# Substitutions in a minibinder against a Bacteroidota nucleotidyl transferase domain protein

The starting design is a 94-residue, three-helix minibinder rich in glutamate, and modelling finds no reliable position for it on its target, a polymerase nucleotidyl transferase domain-containing protein from Bacteroidota. All structures and effects described here come from computation, and none has been measured.

Target: MIVADETPAFKVIKESIIELLPESSIILFGSMARHDHSDDSDYDLMIITKDFHDNKQIRLFKSLIRKKLAHNHIPADIIIQSKEEVELKKKITGHIVRQAIMEGIPLTSGDENSFKQLQS

Starting design: EEEEEEEEEEEELERLYLLEQLLDEADDEFWEYLARIKDEEKLDEAIEKYDAAIEELLEEAENMNPEEIEKYFEKFIEDALEEVLEIIKESKKQ

Predicted complex (target, then binder):
């Protein structure tokens, strides 16, 4: 119930991201996490990486992931943040990272304890 | 001198924020179209054209102030979307 049920789309999302960023955590947030989405809704995804990446690397990762998801007809909005960036930005009222932490659910079942620590 | 340095930092931060915002908005619109293309060869072509267009925009934007970026970005993305739409149109002829 707290962890999203495995769907074909969630499987594709996890595989596409882990192939490129194998130590990352994947958080679903927005309308899909709240279960108030429509058929036209995009997936809102936050990818939490172990290490910091500069803007050029982030854009490359986003582009590659979006390409894989588009080939599977999964429209997605993606933000990529290092764990350190999440720790800082989650304290900022109104910041999208804080929203993702507060309302999000982890797509990887092994990350539940790590995600709960971010929420504290 | 101190005031000029602080002003330059503020303009650079504004510039980076504007670019990130504009790219996020364009990506949201563009990938919505892309995710609905069923022809894999046409999808690959559209993605490649969009990626190349964005890469070129970013290289040219390095020398632009925020006002120049906003005007240039709108026109450049409009042109890139037109190319994507032509790819979609050609895929329907078959």
């Amino acid at each position: 119930m707290i962890v999203a049920d495995e769907t074909p789309a969630f499987k594709v999302i996890k595989e596409s991201i882990i192939e490129l960023l194998p130590e990352s955590s994947i958080i679903l947030f927005g309308s899909m996490a709240r279960h108030d989405h429509s058929d036209d809704s995009d997936y809102d995804l936050m990818i939490i990486t172990k290490d910091f990446h500069d803007n050029k690397q982030i854009r490359l990762f986003k582009s590659l992931i979006r390409k894989k998801l588009a080939h599977n007809h999964i429209p997605a909005d993606i933000i990529i943040q290092s764990k350190e960036e999440v720790e800082l930005k989650k304290k900022i009222t109104g910041h999208i990272v804080r929203q993702a932490i507060m309302e999000g659910i982890p797509l990887t079942s092994g990350d539940e304890n790590s995600f709960k620590q971010l929420q504290s | 001198e101190e005031e000029e340095e602080e002003e330059e930092e503020e303009e650079e931060l504004e510039r980076l924020y504007l670019l990130e915002q504009l790219l996020d908005e364009a990506d949201d619109e563009f990938w919505e179209y892309l995710a609905r293309i069923k022809d894999e060869e046409k999808l690959d072509e559209a993605i490649e054209k969009y990626d190349a267009a964005i890469e070129e925009l970013l290289e040219e934007a390095e020398n632009m102030n925020p006002e120049e970026i906003e005007k240039y970005f709108e026109k450049f993305i409009e042109d890139a979307l037109e190319e994507v739409l032509e790819i979609i149109k050609e895929s329907k002829k078959q």

Each mutant is compared with the parent sequence, the best design up to that point. Residues belong to the binder unless assigned to the target.

## 1. D27Q

D27, in helix 1, has no assignable contacts because the parent sequence is not reliably docked. Replacing it with glutamine decreases predicted affinity. The mutant's placement is equally uncertain, so contacts offer no explanation.

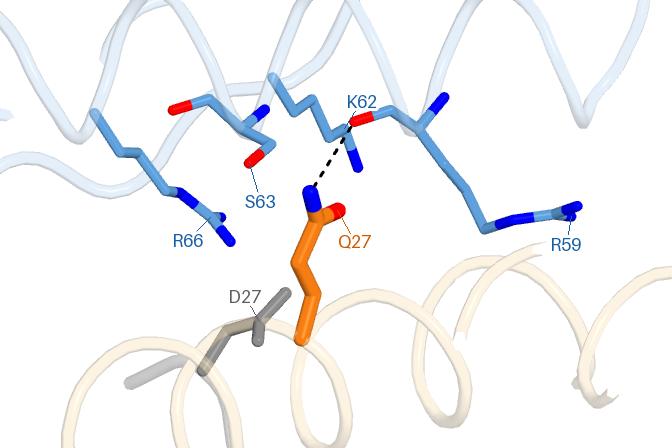
D27Q near target R59, K62, S63 and R66, with the old side chain gray, the new one orange and target residues blue. The close-ups each come from a single predicted structure, whose polar contacts are dashed; a bond that most other predictions lack is treated as absent in the text.

## 2. L23R

This substitution puts a positive charge one turn earlier in helix 1, replacing a leucine with no known partner. The result is a predicted loss. Again no dependable complex emerges to show why.

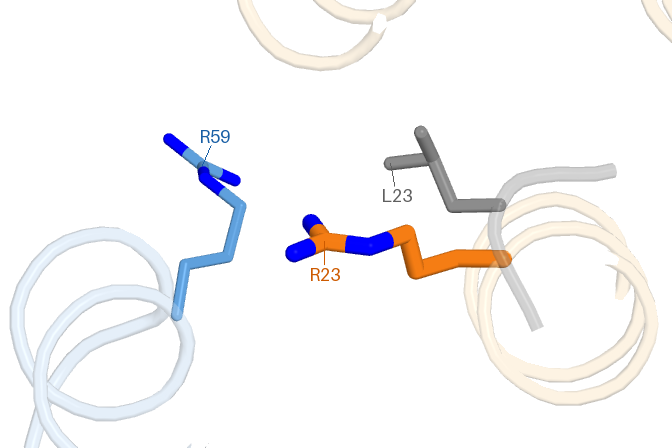
L23R near target R59.

## 3. E32K

E32K reverses the charge of another helix 1 residue without established contacts. Predicted affinity increases, and the mutant becomes the parent sequence. The binder now docks, with K32 forming salt bridges to target D42 and D77 and packing against target A76. These aspartates probably repelled the glutamate, whereas lysine complements them.

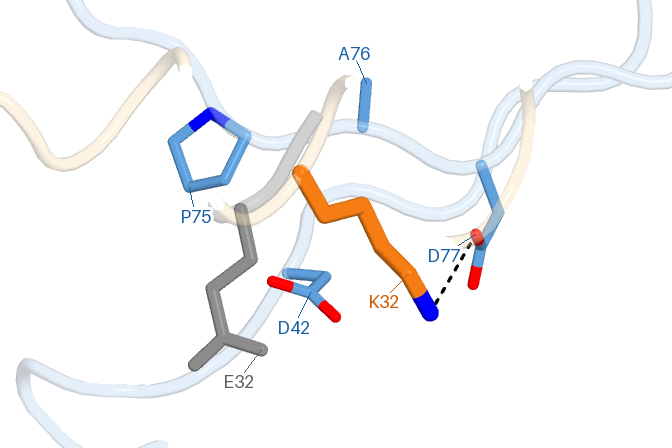
E32K with target D42, P75, A76 and D77.

## 4. D44N

D44, in helix 2, only grazes target H71. Exchanging it for asparagine leaves predicted affinity essentially unchanged, and the substitution is not kept. N44 makes the same marginal contact, suggesting that charge matters little here.

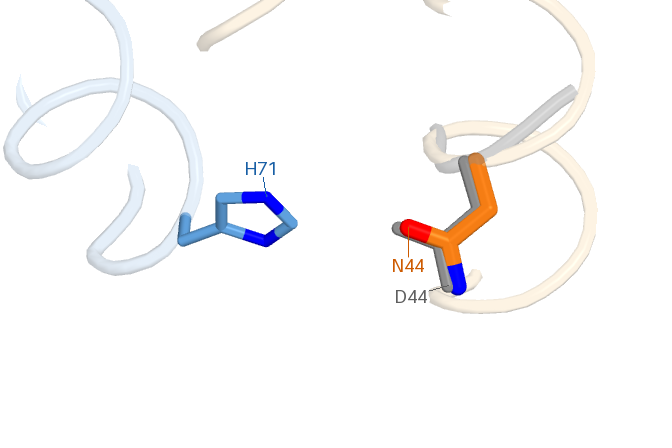
D44N beside target H71.

## 5. W31Y+L43F

W31, in helix 1, lies against target R66, K67 and A70, while L43, in helix 2, rests on target A70 and H71. The pair gives a predicted gain, and both substitutions are carried forward.

F43 keeps the leucine's partners. Y31 holds target R66 and K67 but gives up target A70, which L34 now contacts, and D51 loses its salt bridge to target K67. An aromatic ring may fit better against the target's alanine and histidine, although neither substitution can be credited alone.

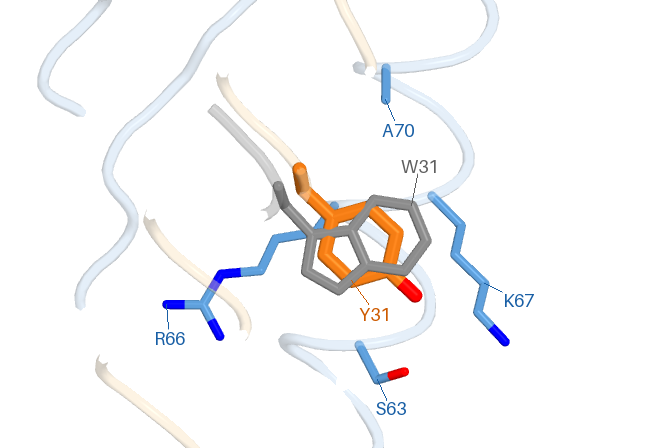
W31Y with target S63, R66, K67 and A70.

## 6. E20Q+A35V

In helix 1, E20 brushes target N55 and R59. A35 packs against target A70, H73 and P75, with a backbone hydrogen bond to target H73. Predicted affinity holds about level, so the parent sequence stays.

Q20 packs on target N55, V35 adds target I74, and E40 and I47 reach target H71 and K67, respectively. However, D24 loses its salt bridge to target R66, as does K32 to target D42. These changes may cancel.

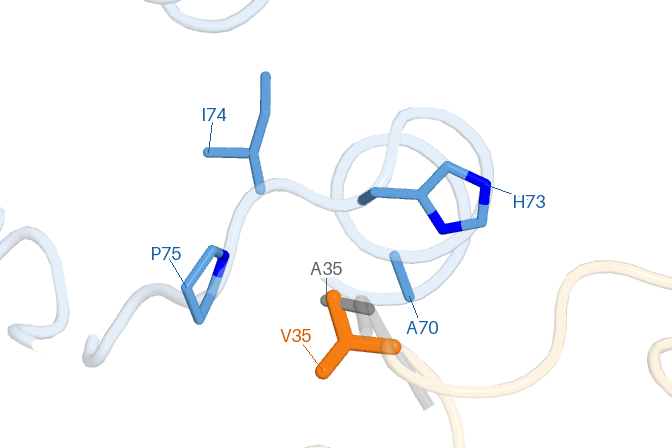
A35V with target A70, H73, I74 and P75.

## 7. D24Y+A35I

D24, in helix 1, forms salt bridges with target K62 and R66, and A35 sits against target A70, H73 and P75. Predicted affinity decreases sharply, and the binder has no reliable placement. Tyrosine cannot replace the charge pairing, and isoleucine may fit poorly against the target loop, but their effects cannot be separated.

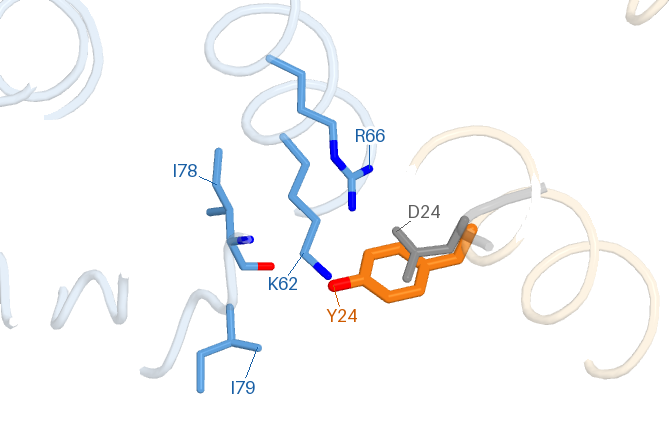
D24Y, overlaid on the parent pose, with target K62, R66, I78 and I79.

## 8. D24E+Y31E

This mutant lengthens the acid paired with target K62 and R66, and puts glutamate in place of the ring lying on target R66 and K67. A large predicted loss follows, with no credible docking. D24E preserves charge, so removal of the ring is the likelier cause, though this pair cannot establish that.

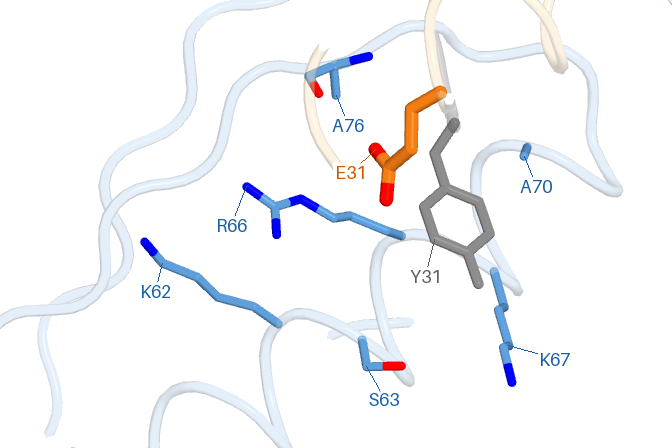
Y31E, overlaid on the parent pose, with target K62, S63, R66, K67, A70 and A76.

## 9. E20D+A35E

E20D shortens a side chain at the fringe of target N55 and R59, while A35E adds charge where alanine meets target A70, H73 and P75. Predicted affinity falls steeply and the pose becomes uncertain. A carboxylate is plausibly costly on this largely nonpolar patch near target D42, but E20D may contribute.

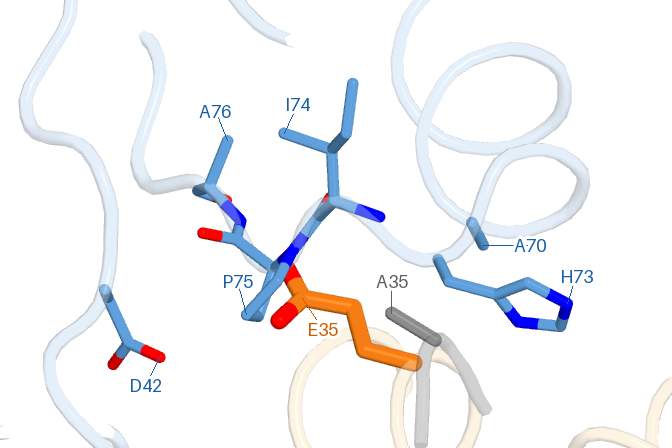
A35E, overlaid on the parent pose, with target D42, A70, H73, I74, P75 and A76.

## 10. A35I+R36N

A35 contacts target A70, H73 and P75. Its neighbor R36 pairs with target D42, hydrogen-bonds to the backbone of target D40 and packs on target P75. Changing both causes a large predicted loss and leaves no trustworthy complex. Asparagine lacks arginine's reach and charge, which could explain this. Isoleucine is also suspect, since it appears in mutant 7 too, but it is not tested alone.

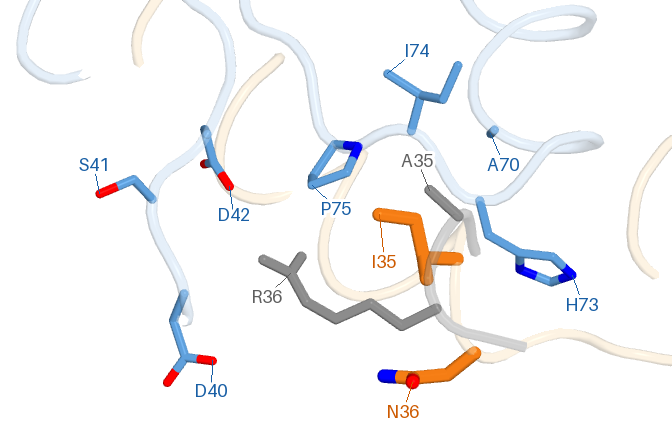
A35I+R36N with target D40, S41, D42, A70, H73, I74 and P75.

## 11. L23F+Y31W

L23 makes only glancing contact with target R59, and Y31 lies on target R66 and K67. With phenylalanine and tryptophan in their places, predicted affinity is about the same, and neither is retained.

F23 remains peripheral. W31 recovers target A70 as L34 loses it, D27 gains bonds to target S63 and R66, and K32 loses some packing. Position 31 appears to accept either aromatic ring.

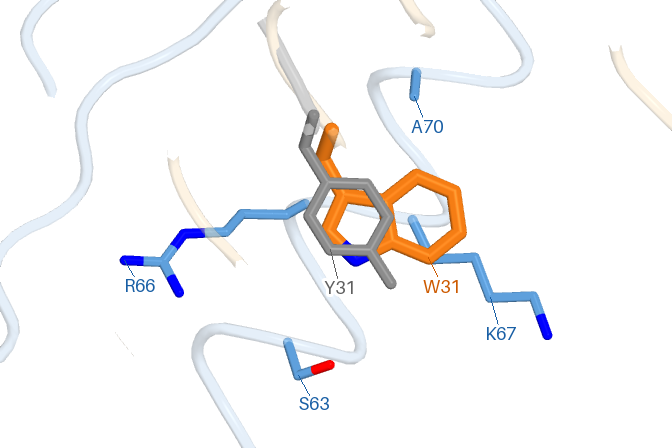
Y31W with target S63, R66, K67 and A70.

## 12. E40A+E67K

Neither E40, in helix 2, nor E67, in helix 3, touches the target consistently in this parent sequence. The substitutions bring no appreciable predicted change and are dropped. The new side chains also lack steady contacts, which probably explains the tolerance.

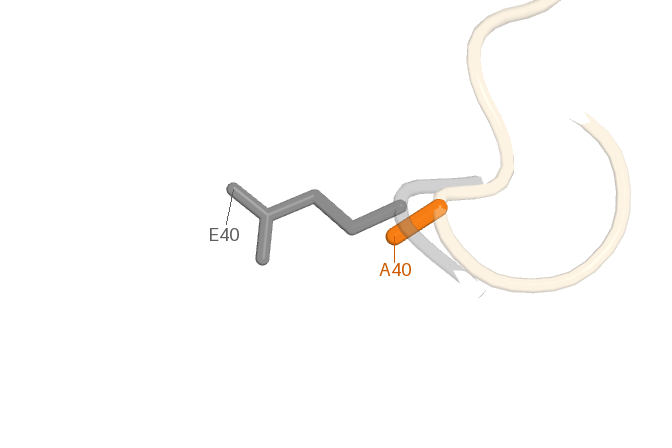
E40A, with no target residue close enough to be drawn.

## 13. Y31E

Here the tyrosine packed against target R66 and K67 is replaced on its own. Predicted affinity decreases greatly, and a defined pose is lost. This substitution is therefore sufficient to account for mutant 8. Although both target residues are positive, their long aliphatic stems apparently favor a broad ring over an opposite charge.

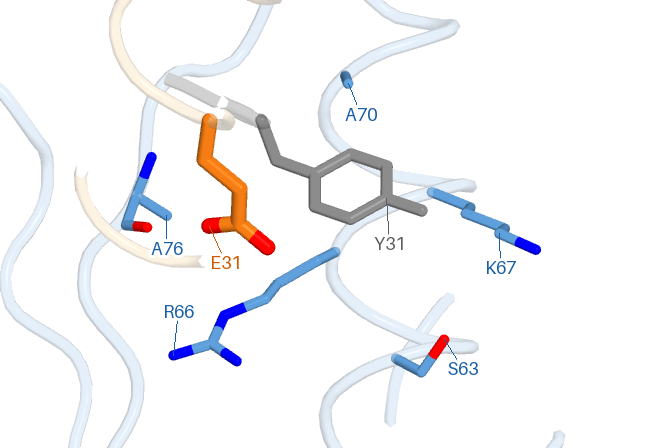
Y31E, overlaid on the parent pose, with target S63, R66, K67, A70 and A76.

## 14. K32R+A35L

K32 forms salt bridges with target D42 and D77 and packs on target P75 and A76, while A35 meets target A70, H73 and P75. The outcome is a predicted gain, and this mutant becomes the parent sequence.

R32 keeps the salt bridges without the lysine's packing. L35 preserves the alanine's contacts and adds target I74. Elsewhere, E20 hydrogen-bonds to target N55, Y31 shifts from target K67 to A70, and D28 escapes the like charge of target D77, although D24 loses its salt bridge to target R66.

Leucine may fill the loop surface better than alanine. Valine also reached target I74 in mutant 6 without a net predicted gain, so side-chain shape or the accompanying arginine may matter.

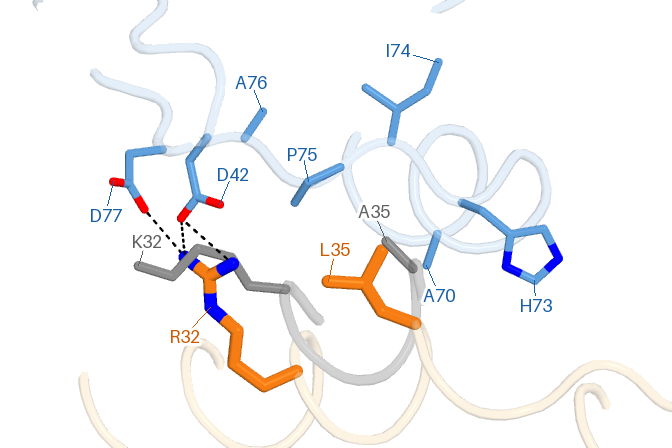
K32R+A35L with target D42, A70, H73, I74, P75, A76 and D77.

## 15. D28G

D28, in helix 1, forms a salt bridge with target R66. Glycine at this position produces a large predicted loss. The binder still docks, but G28 only skims target D77. D27 takes over target R66, E20 trades target N55 for K89, and L23 leaves target R59. The missing salt bridge and glycine's tendency to destabilize helices are both plausible causes.

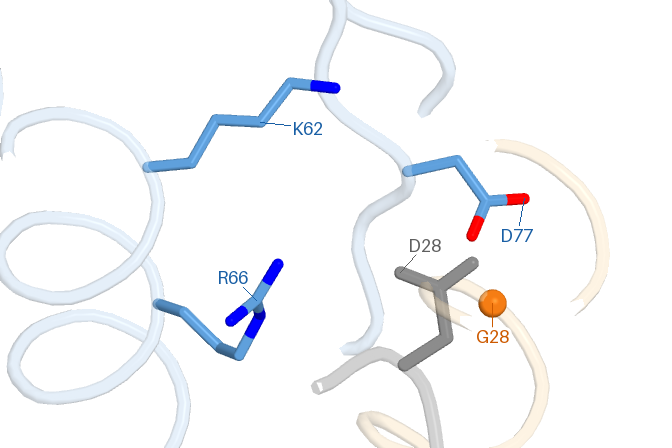
D28G with target K62, R66 and D77.

## 16. I88L

I88 lies in helix 3 and has no persistent contact with the target. Predicted affinity increases with leucine, and the substitution is kept. L88 makes no steady contact either, though L34 now packs on target K67. The contacts do little to explain the result, which may reflect an indirect change in helix packing.

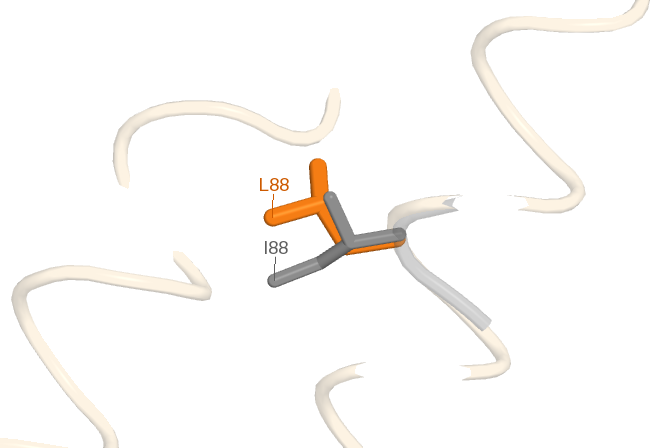
I88L, with no target residue close enough to be drawn.

## 17. E20V+Y31D

E20 hydrogen-bonds to target N55. Y31 now packs on target R66, A70, P75 and A76 and hydrogen-bonds to the backbone of target I74 and A76. Substituting both decreases predicted affinity drastically, leaving the binder without a settled position. Valine cannot form the side-chain hydrogen bond, but mutant 13 suggests that replacing the ring with an acid could suffice.

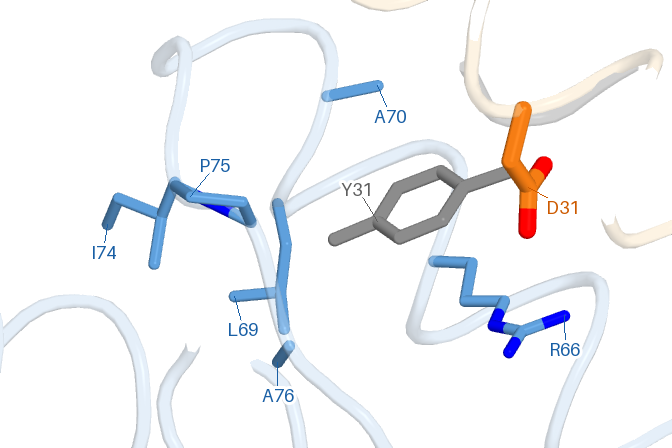
Y31D, overlaid on the parent pose, with target R66, L69, A70, I74, P75 and A76.

## 18. L34A

L34, in helix 1, covers target K67 and A70. Trimming it to alanine gives a large predicted loss, and docking becomes unreliable. A methyl group is probably too short to reach this part of the target helix or to support neighboring binder side chains.

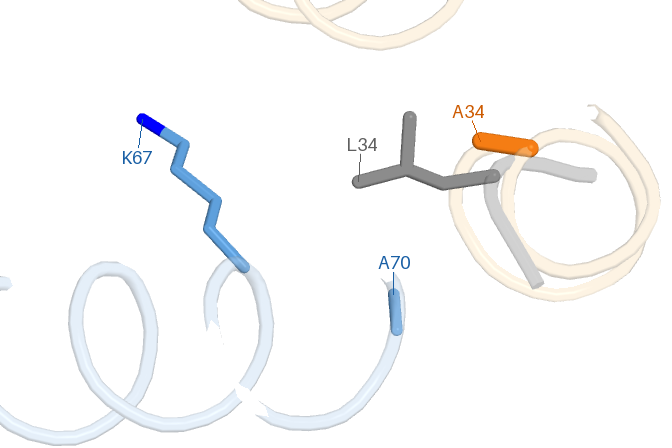
L34A, overlaid on the parent pose, with target K67 and A70.

## 19. E40A

In the current parent sequence, E40 packs on target H71 and hydrogen-bonds to it. With alanine, predicted affinity drops sharply and no dependable pose remains. The same substitution was tolerated in mutant 12, alongside E67K, when E40 had no steady partner. Its cost thus seems to depend on the contact formed since then.

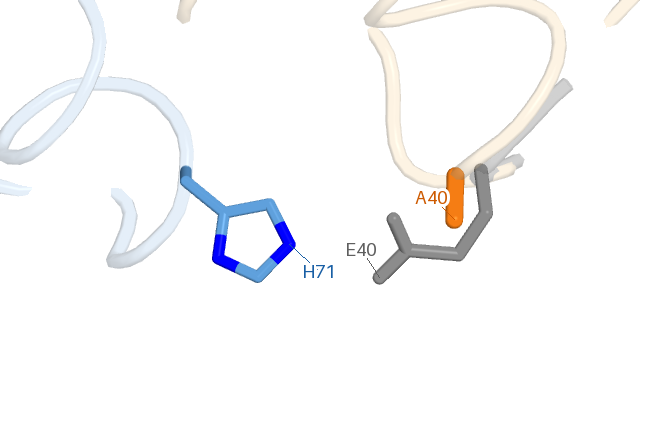
E40A, overlaid on the parent pose, with target H71.

## The final design and what the target favors

The best design is mutant 16, which differs from the start by W31Y+E32R+A35L+L43F+I88L. Its predicted affinity is far higher, and its interface is modelled with confidence.

Final design: EEEEEEEEEEEELERLYLLEQLLDEADDEFYRYLLRIKDEEKFDEAIEKYDAAIEELLEEAENMNPEEIEKYFEKFIEDALEEVLEILKESKKQ

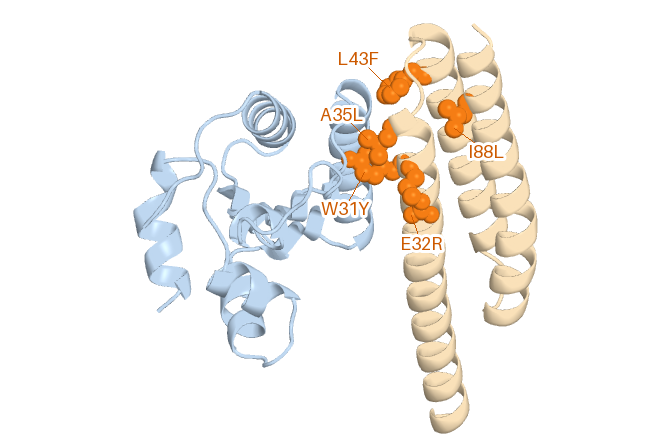
The final complex, with the target pale blue, the binder pale orange and side chains that differ from the start as orange spheres.

The predictions favor a nonpolar core over the target's R66–H71 helical segment and H73–P75 loop. It comprises an aromatic ring at binder position 31, leucines at 34 and 35, and phenylalanine at 43, with I47 alongside on target K67. Support for L35 and F43 comes only from paired substitutions, while L88 appears to help indirectly.

Around this core, the models favor complementary polar groups: D28 for target R66 and E40 for target H71. E20, D27 and D51 meet target N55, R59 and K67, respectively. A positive residue at 32 first gives a defined pose by pairing with target D42 and D77, although those salt bridges are not among the final model's steady contacts.

The predictions argue against acids at 31 or 32, glycine at 28, and alanine at 34, or at 40 once it engages target H71. Glutamate or isoleucine at 35 and removal of the charge at 24 or 36 also look unfavorable, on the weaker evidence of paired substitutions.